# Designing a minibinder for a PrtN family protein

The target is a pyocin activator PrtN family protein from Pseudomonas oryzihabitans: MNTLDQLRRAFDTPTPTITQVREKFFPNLQTDKYLLRLIRAGKVQLKADKLWDSPKSPYVVHLTDLAAFLDARAGQHQAPTAAAPDAAA

The starting binder is an 89-residue helical miniprotein: QSIFNRVYDDVSDVAIEVMKKYGGKSREEQKKIFLKEASKAVDKGLSSKSKAEREAFKEKVLDSAFNNMYELFKDSGLSGEAFAKKMND

Predicted complex (target, then binder):
Amino acid sequence: MNTLDQLRRAFDTPTPTITQVREKFFPNLQTDKYLLRLIRAGKVQLKADKLWDSPKSPYVVHLTDLAAFLDARAGQHQAPTAAAPDAAA
Amino acid sequence: QSIFNRVYDDVSDVAIEVMKKYGGKSREEQKKIFLKEASKAVDKGLSSKSKAEREAFKEKVLDSAFNNMYELFKDSGLSGEAFAKKMND
Repeated sequence: MNTLDQLRRAFDTPTPTITQVREKFFPNLQTDKYLLRLIRAGKVQLKADKLWDSPKSPYVVHLTDLAAFLDARAGQHQAPTAAAPDAAA
Repeated sequence: QSIFNRVYDDVSDVAIEVMKKYGGKSREEQKKIFLKEASKAVDKGLSSKSKAEREAFKEKVLDSAFNNMYELFKDSGLSGEAFAKKMND
């Protein structure tokens, strides 16, 4: 089962709010505003969009973007840090 | 809980404002200004809490709040004014 399928089971919407995303995947971050600042700074490579054009609109994250983000981080963890094995030095 | 989260955000806002106004000064000078101004923001935002609770919050939060935001600032390569505009967008 791929990441997007797992996310669809974890969230009841294709566009969870930044709050829902933060509580599940960034529990060390105290506030939504701080997570949004990390996104703006490029430290968290997610896209957060307003659902409608209003200051009161929540920010949401599309599950396809969240899946891509999680897959990119998993690839970084799977990369070996030791020298590749080889038959010759 | 939500009052503490609001004050976390207020403290982060103070850090950004210090970097906006004083980004050309040394890190140590900016931190000194930040600690003074952020301490005032905590006292105001947690005025309903005991002095012991306010001081515990300052001890736990202020150094990390400054250090984390300053690293974002330095990593950005932006002037303080451009950095503040980016973080508040």

The site centres on a helical stretch of the target, where positively charged K33, R37 and R40 lie among Y34, L38 and A41. Target loops add Q30, T31 and K43. The binder meets this surface with helices 1, 3 and 4.

All structures and binding effects here are computed, not measured, and may be mistaken. Each mutant is made from and compared with the reference, the best design so far.

## 1. What does I16→D do in binder helix 1?

The mutant scores far below the reference. Binder I16 rests against target R37, whereas the aspartate version has no reliably modelled complex. An acid beside arginine looks attractive, but this position probably needs nonpolar contact with the arginine's hydrocarbon stem.

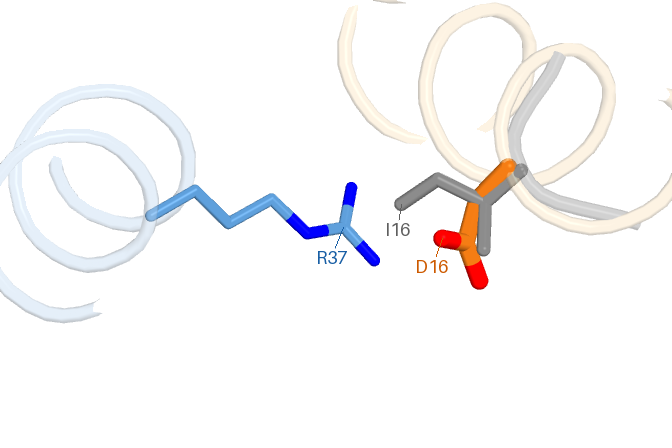
I16→D overlaid on the reference pose beside target R37, with the old side chain gray, the new one orange and the target blue. Each close-up shows one of several predicted models, with close polar atoms joined by dashes; the discussion ignores those that don't recur across predictions.

## 2. How does S64→T in binder helix 3 fare?

Its rank is essentially unchanged, and the reference stays. Neither serine nor threonine keeps a contact with the target, so the added methyl group seems to have nothing to engage.

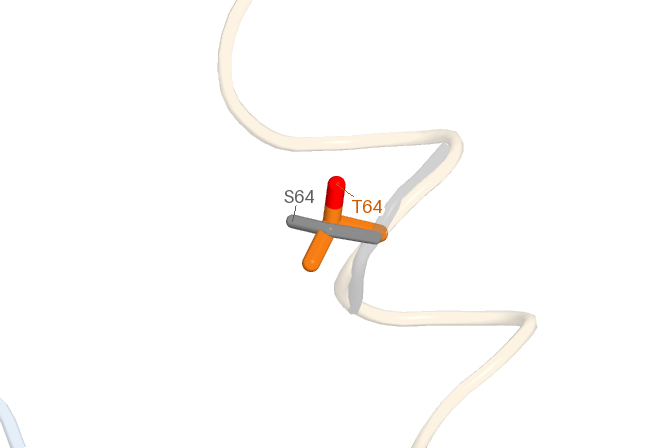
S64→T, with no target residue near enough to draw.

## 3. What follows from L72→F in binder helix 3?

Predicted binding is much weaker. Binder L72 nestles against target L38 and K43, and with phenylalanine the binder's placement becomes uncertain. Both side chains are hydrophobic, which suggests that the ring's size or shape is the difficulty.

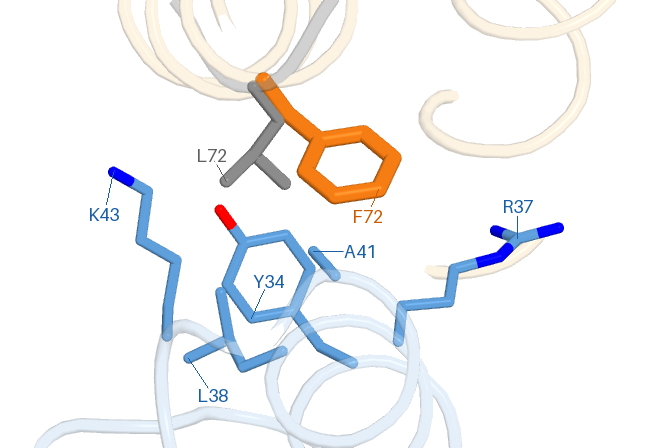
L72→F overlaid on the reference pose, with target Y34, R37, L38, A41 and K43.

## 4. What if the binder takes D9→Y, I16→E, M87→Y and D89→Y?

This mutant ranks far lower, with no dependable pose. In the reference, binder D9 hydrogen-bonds to target T31, I16 meets target R37, and M87 lies against target R37, R40 and A41. The terminal D89 only grazes target R40. Three new tyrosines may crowd the site, but no single mutation can be blamed.

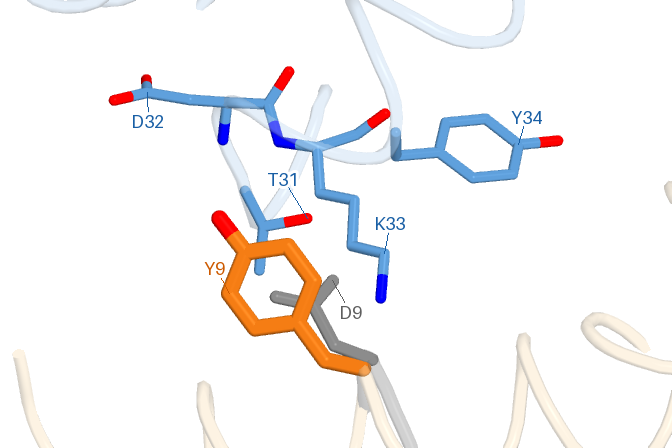
D9→Y overlaid on the reference pose, with target T31, D32, K33 and Y34.

## 5. What is the effect of S12→D in binder helix 1?

The predicted effect is positive, and the mutant becomes the reference. Serine lightly touches target Y34 and R37. Aspartate does the same and also brushes target A89. These faint contacts do not explain the gain, though a negative charge may suit the basic surface nearby.

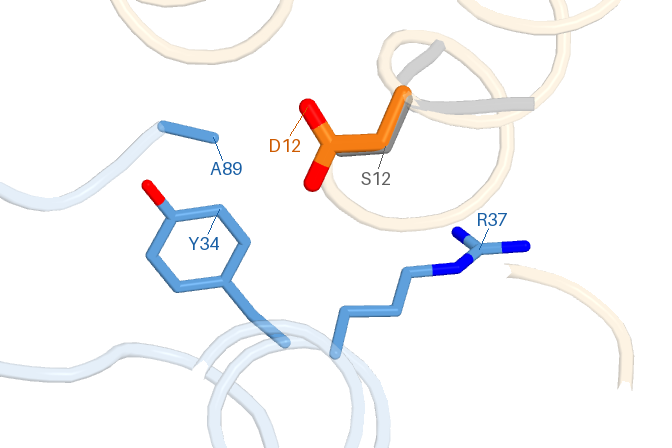
S12→D with target Y34, R37 and A89.

## 6. How does M87→Y in binder helix 4 do alone?

It underperforms in silico by a wide margin. Binder M87 fits against target R37, R40 and A41 and makes backbone hydrogen bonds with both arginines. Tyrosine leaves no trustworthy pose, perhaps because a rigid ring cannot follow the path of the flexible methionine.

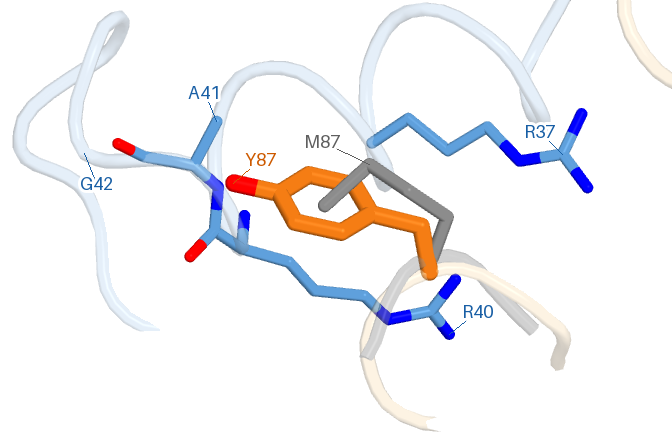
M87→Y overlaid on the reference pose, with target R37, R40, A41 and G42.

## 7. And M87→E at the same position?

Glutamate scores far below the reference too, and no clear binding arrangement replaces methionine's contacts. Its charge complements target R37 and R40, but apparently cannot substitute for nonpolar packing along their stems and against A41.

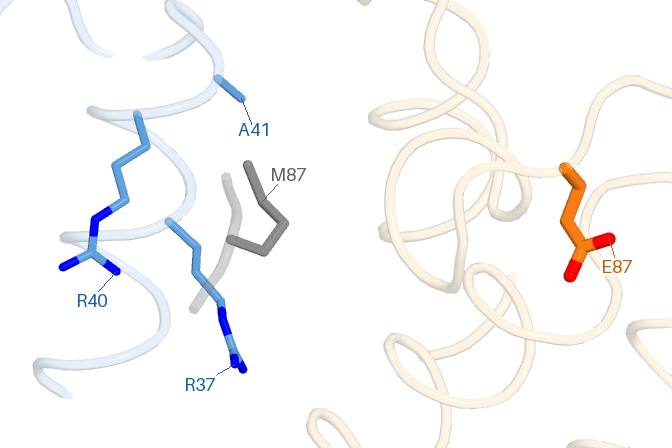
M87→E overlaid on the reference pose, with target R37, R40 and A41.

## 8. What do N5→K, A65→M, N88→Q and D89→Q do to the binder?

The predicted effect is strongly negative, and the pose is unresolved. Beforehand, binder N5 touches target T31, A65 touches target A89, N88 hydrogen-bonds to target R37, and D89 skims target R40. Adding a lysine and removing an acid may be unfavorable at a basic site, although the mutations cannot be separated.

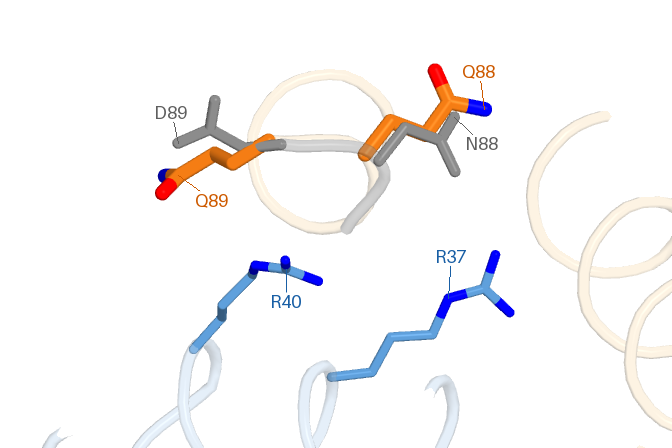
D89→Q and N88→Q with target R37 and R40.

## 9. How does the binder respond to Y8→R, D9→F, A65→M and M87→I?

It ranks much lower and cannot be placed with confidence. In the reference, binder Y8 contacts target Q30, and both Y8 and A65 reach target A89. Phenylalanine cannot make D9's side-chain hydrogen bond to target T31, and branched isoleucine may fit poorly where M87 lies. Either could contribute.

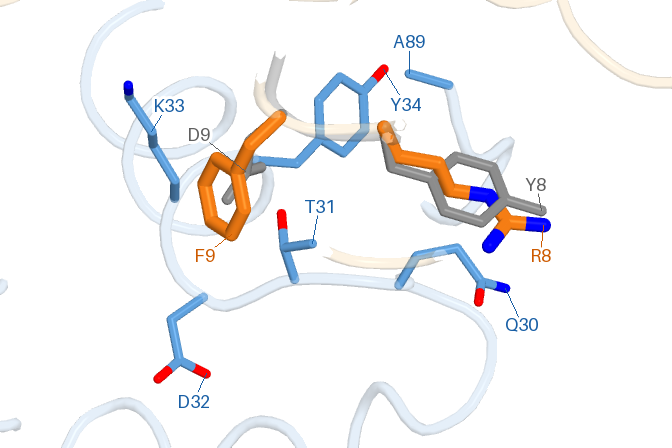
D9→F and Y8→R overlaid on the reference pose, with target Q30, T31, D32, K33, Y34 and A89.

## 10. What comes of binder mutations N5→F, Y8→R, M69→F and D75→E?

Predicted binding is far weaker. Binder position 5 shifts from target T31 to Q30, and position 8 loses its steady contacts. F69 presses on target Y34 and R37, which methionine hardly reaches. E75 keeps the salt bridge to target K43 but loses the packing there, and binder L72 moves from target L38 to A41. The new aromatic contacts may come at the cost of helix 3's original fit.

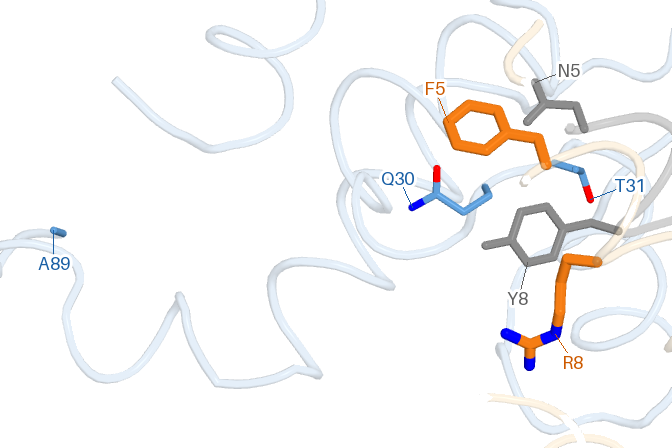
N5→F and Y8→R with target Q30, T31 and A89.

## 11. What about D9→E, K86→Y, M87→Y and N88→Q in the binder?

The combination scores far below the reference and yields no settled pose. Binder K86 has only slight contact with target R40, while lengthening D9 and N88 could misalign their hydrogen bonds to target T31 and R37. M87→Y is very costly alone and may be enough to explain the drop.

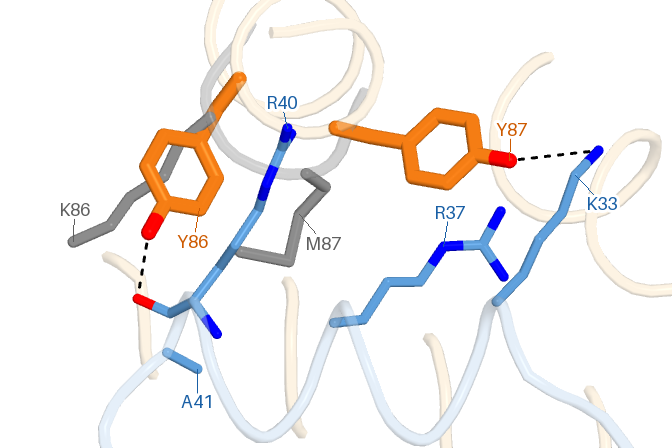
M87→Y and K86→Y with target K33, R37, R40 and A41.

## 12. What if binder helix 3 carries V61→I, N68→L, L72→M and D75→H?

The mutant greatly underperforms in silico, and its position on the target is uncertain. Binder V61 and N68 make only marginal contacts in the reference, whereas L72 meets target L38 and K43, and D75 forms a salt bridge with that lysine. Losing the acid and reshaping the leucine are plausible causes, neither isolated here.

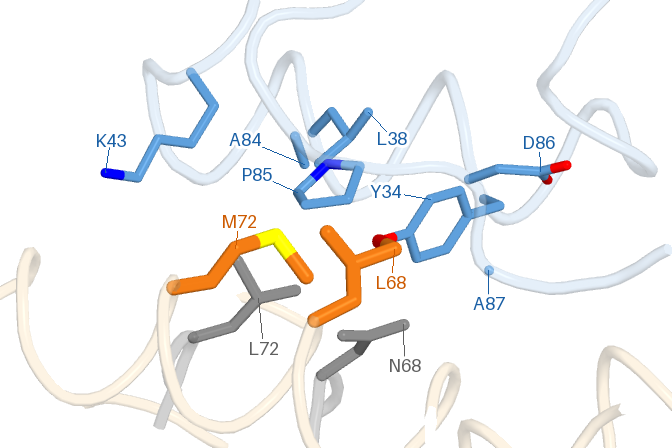
L72→M and N68→L with target Y34, L38, K43 and A84 through A87.

## 13. How does D13→V in binder helix 1 compare?

It ranks far lower. Binder D13 forms salt bridges with target K33 and R37, and the valine version has no reliable pose. Valine cannot pair with either charge, which is the likely reason.

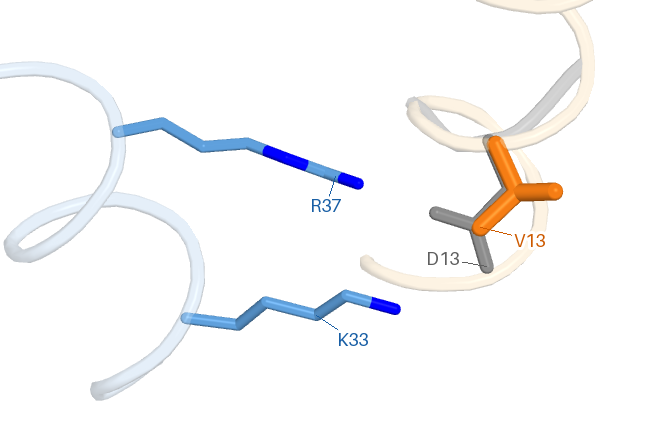
D13→V overlaid on the reference pose, with target K33 and R37.

## 14. What do Y8→R, I16→V, V61→I and S64→T do to the binder?

The mutant outperforms the reference in silico and replaces it. Binder R8 keeps tyrosine's contact with target Q30 but not A89. V16 stays nonpolar while easing away from target R37, and I61 loses a faint touch on target A89. T64 now rests on target A88, and binder N5 gains packing with target Q30 and a hydrogen bond to its backbone.

These new contacts may underlie the gain, but the credit belongs to the set: S64→T makes little difference alone in mutant 2, and Y8→R also appears in mutants 9 and 10.

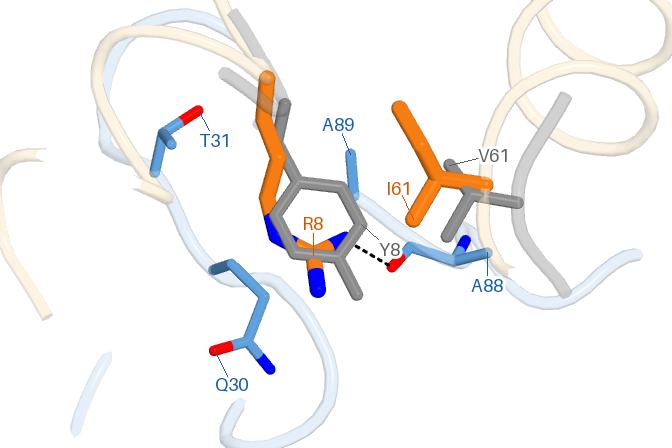
Y8→R and V61→I with target Q30, T31, A88 and A89.

## 15. What happens with M87→L in binder helix 4?

Predicted binding is much weaker. Methionine's contacts with target R37, R40 and A41 give way to an uncertain pose. Leucine is similarly hydrophobic, so together with the tyrosine and glutamate results, this suggests a need for a long, unbranched, nonpolar side chain.

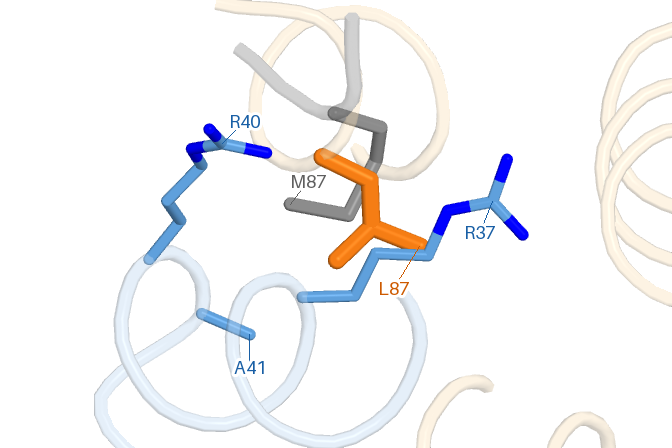
M87→L with target R37, R40 and A41.

## 16. How do binder mutations R8→Y, D9→E, D13→E and L72→F fare together?

Their predicted effect is sharply negative, with no well-defined complex. Binder position 8, next to target Q30, reverts to tyrosine. Both acids keep their charge but lengthen, possibly upsetting their bonds to target T31, K33 and R37. L72→F, costly by itself in mutant 3, could also account for the result.

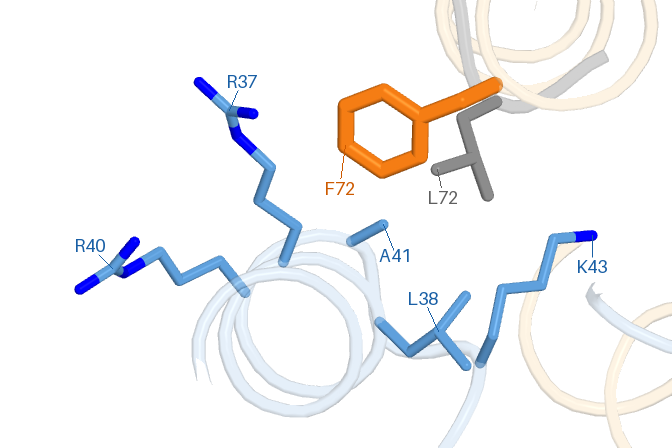
L72→F overlaid on the reference pose, with target R37, L38, R40, A41 and K43.

## 17. What does K49→Y do in a binder loop?

It scores about level with the reference and is not kept. Neither side chain holds a contact with the target. Binder N5 loses its packing against target Q30, with little apparent consequence.

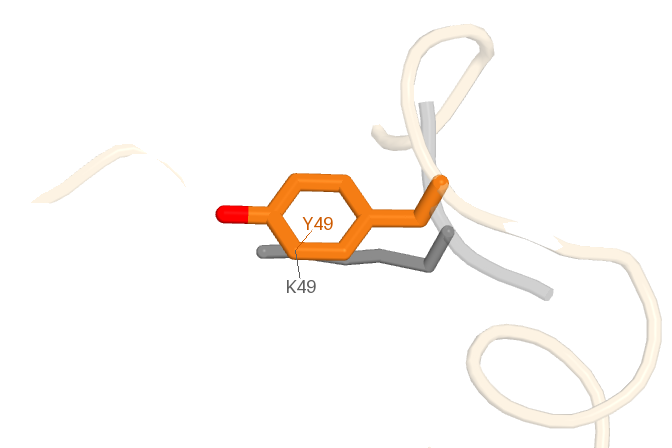
K49→Y, with no target residue near enough to draw.

## Which design ranks highest?

Mutant 14 does, carrying Y8→R, S12→D, I16→V, V61→I and S64→T. It scores far above the start and has a confidently predicted interface.

Its sequence is: QSIFNRVRDDVDDVAVEVMKKYGGKSREEQKKIFLKEASKAVDKGLSSKSKAEREAFKEKILDTAFNNMYELFKDSGLSGEAFAKKMND

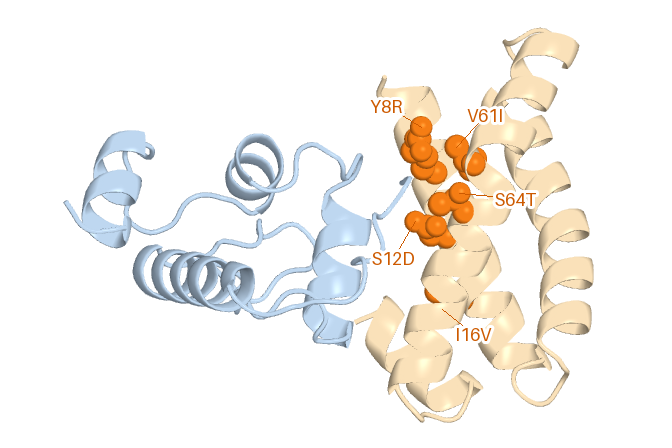
The final complex, with the target pale blue, the binder pale orange and side chains that differ from the start as orange spheres.

## What does this target want from a binder?

The predictions favor acids facing the target's positive charges: binder D13 between target K33 and R37, D75 at target K43, and D12 near target R37. They also favor closely fitted nonpolar side chains, with binder M87 against target R37, R40 and A41, and binder L72 against target L38 and K43. Binder position 16 appears to suit isoleucine or valine.

Short polar side chains complete the modelled interface. Binder N5, D9, N68 and N88 hydrogen-bond to target Q30, T31, D86 and R37 respectively, though these four, like D75, are never changed alone.

The predictions argue against removing the charge at binder position 13, putting a ring at 72, or replacing M87 even with leucine. They also disfavor acids at 16 and 87, where the target's arginines seem to serve as packing surfaces more than as charge partners.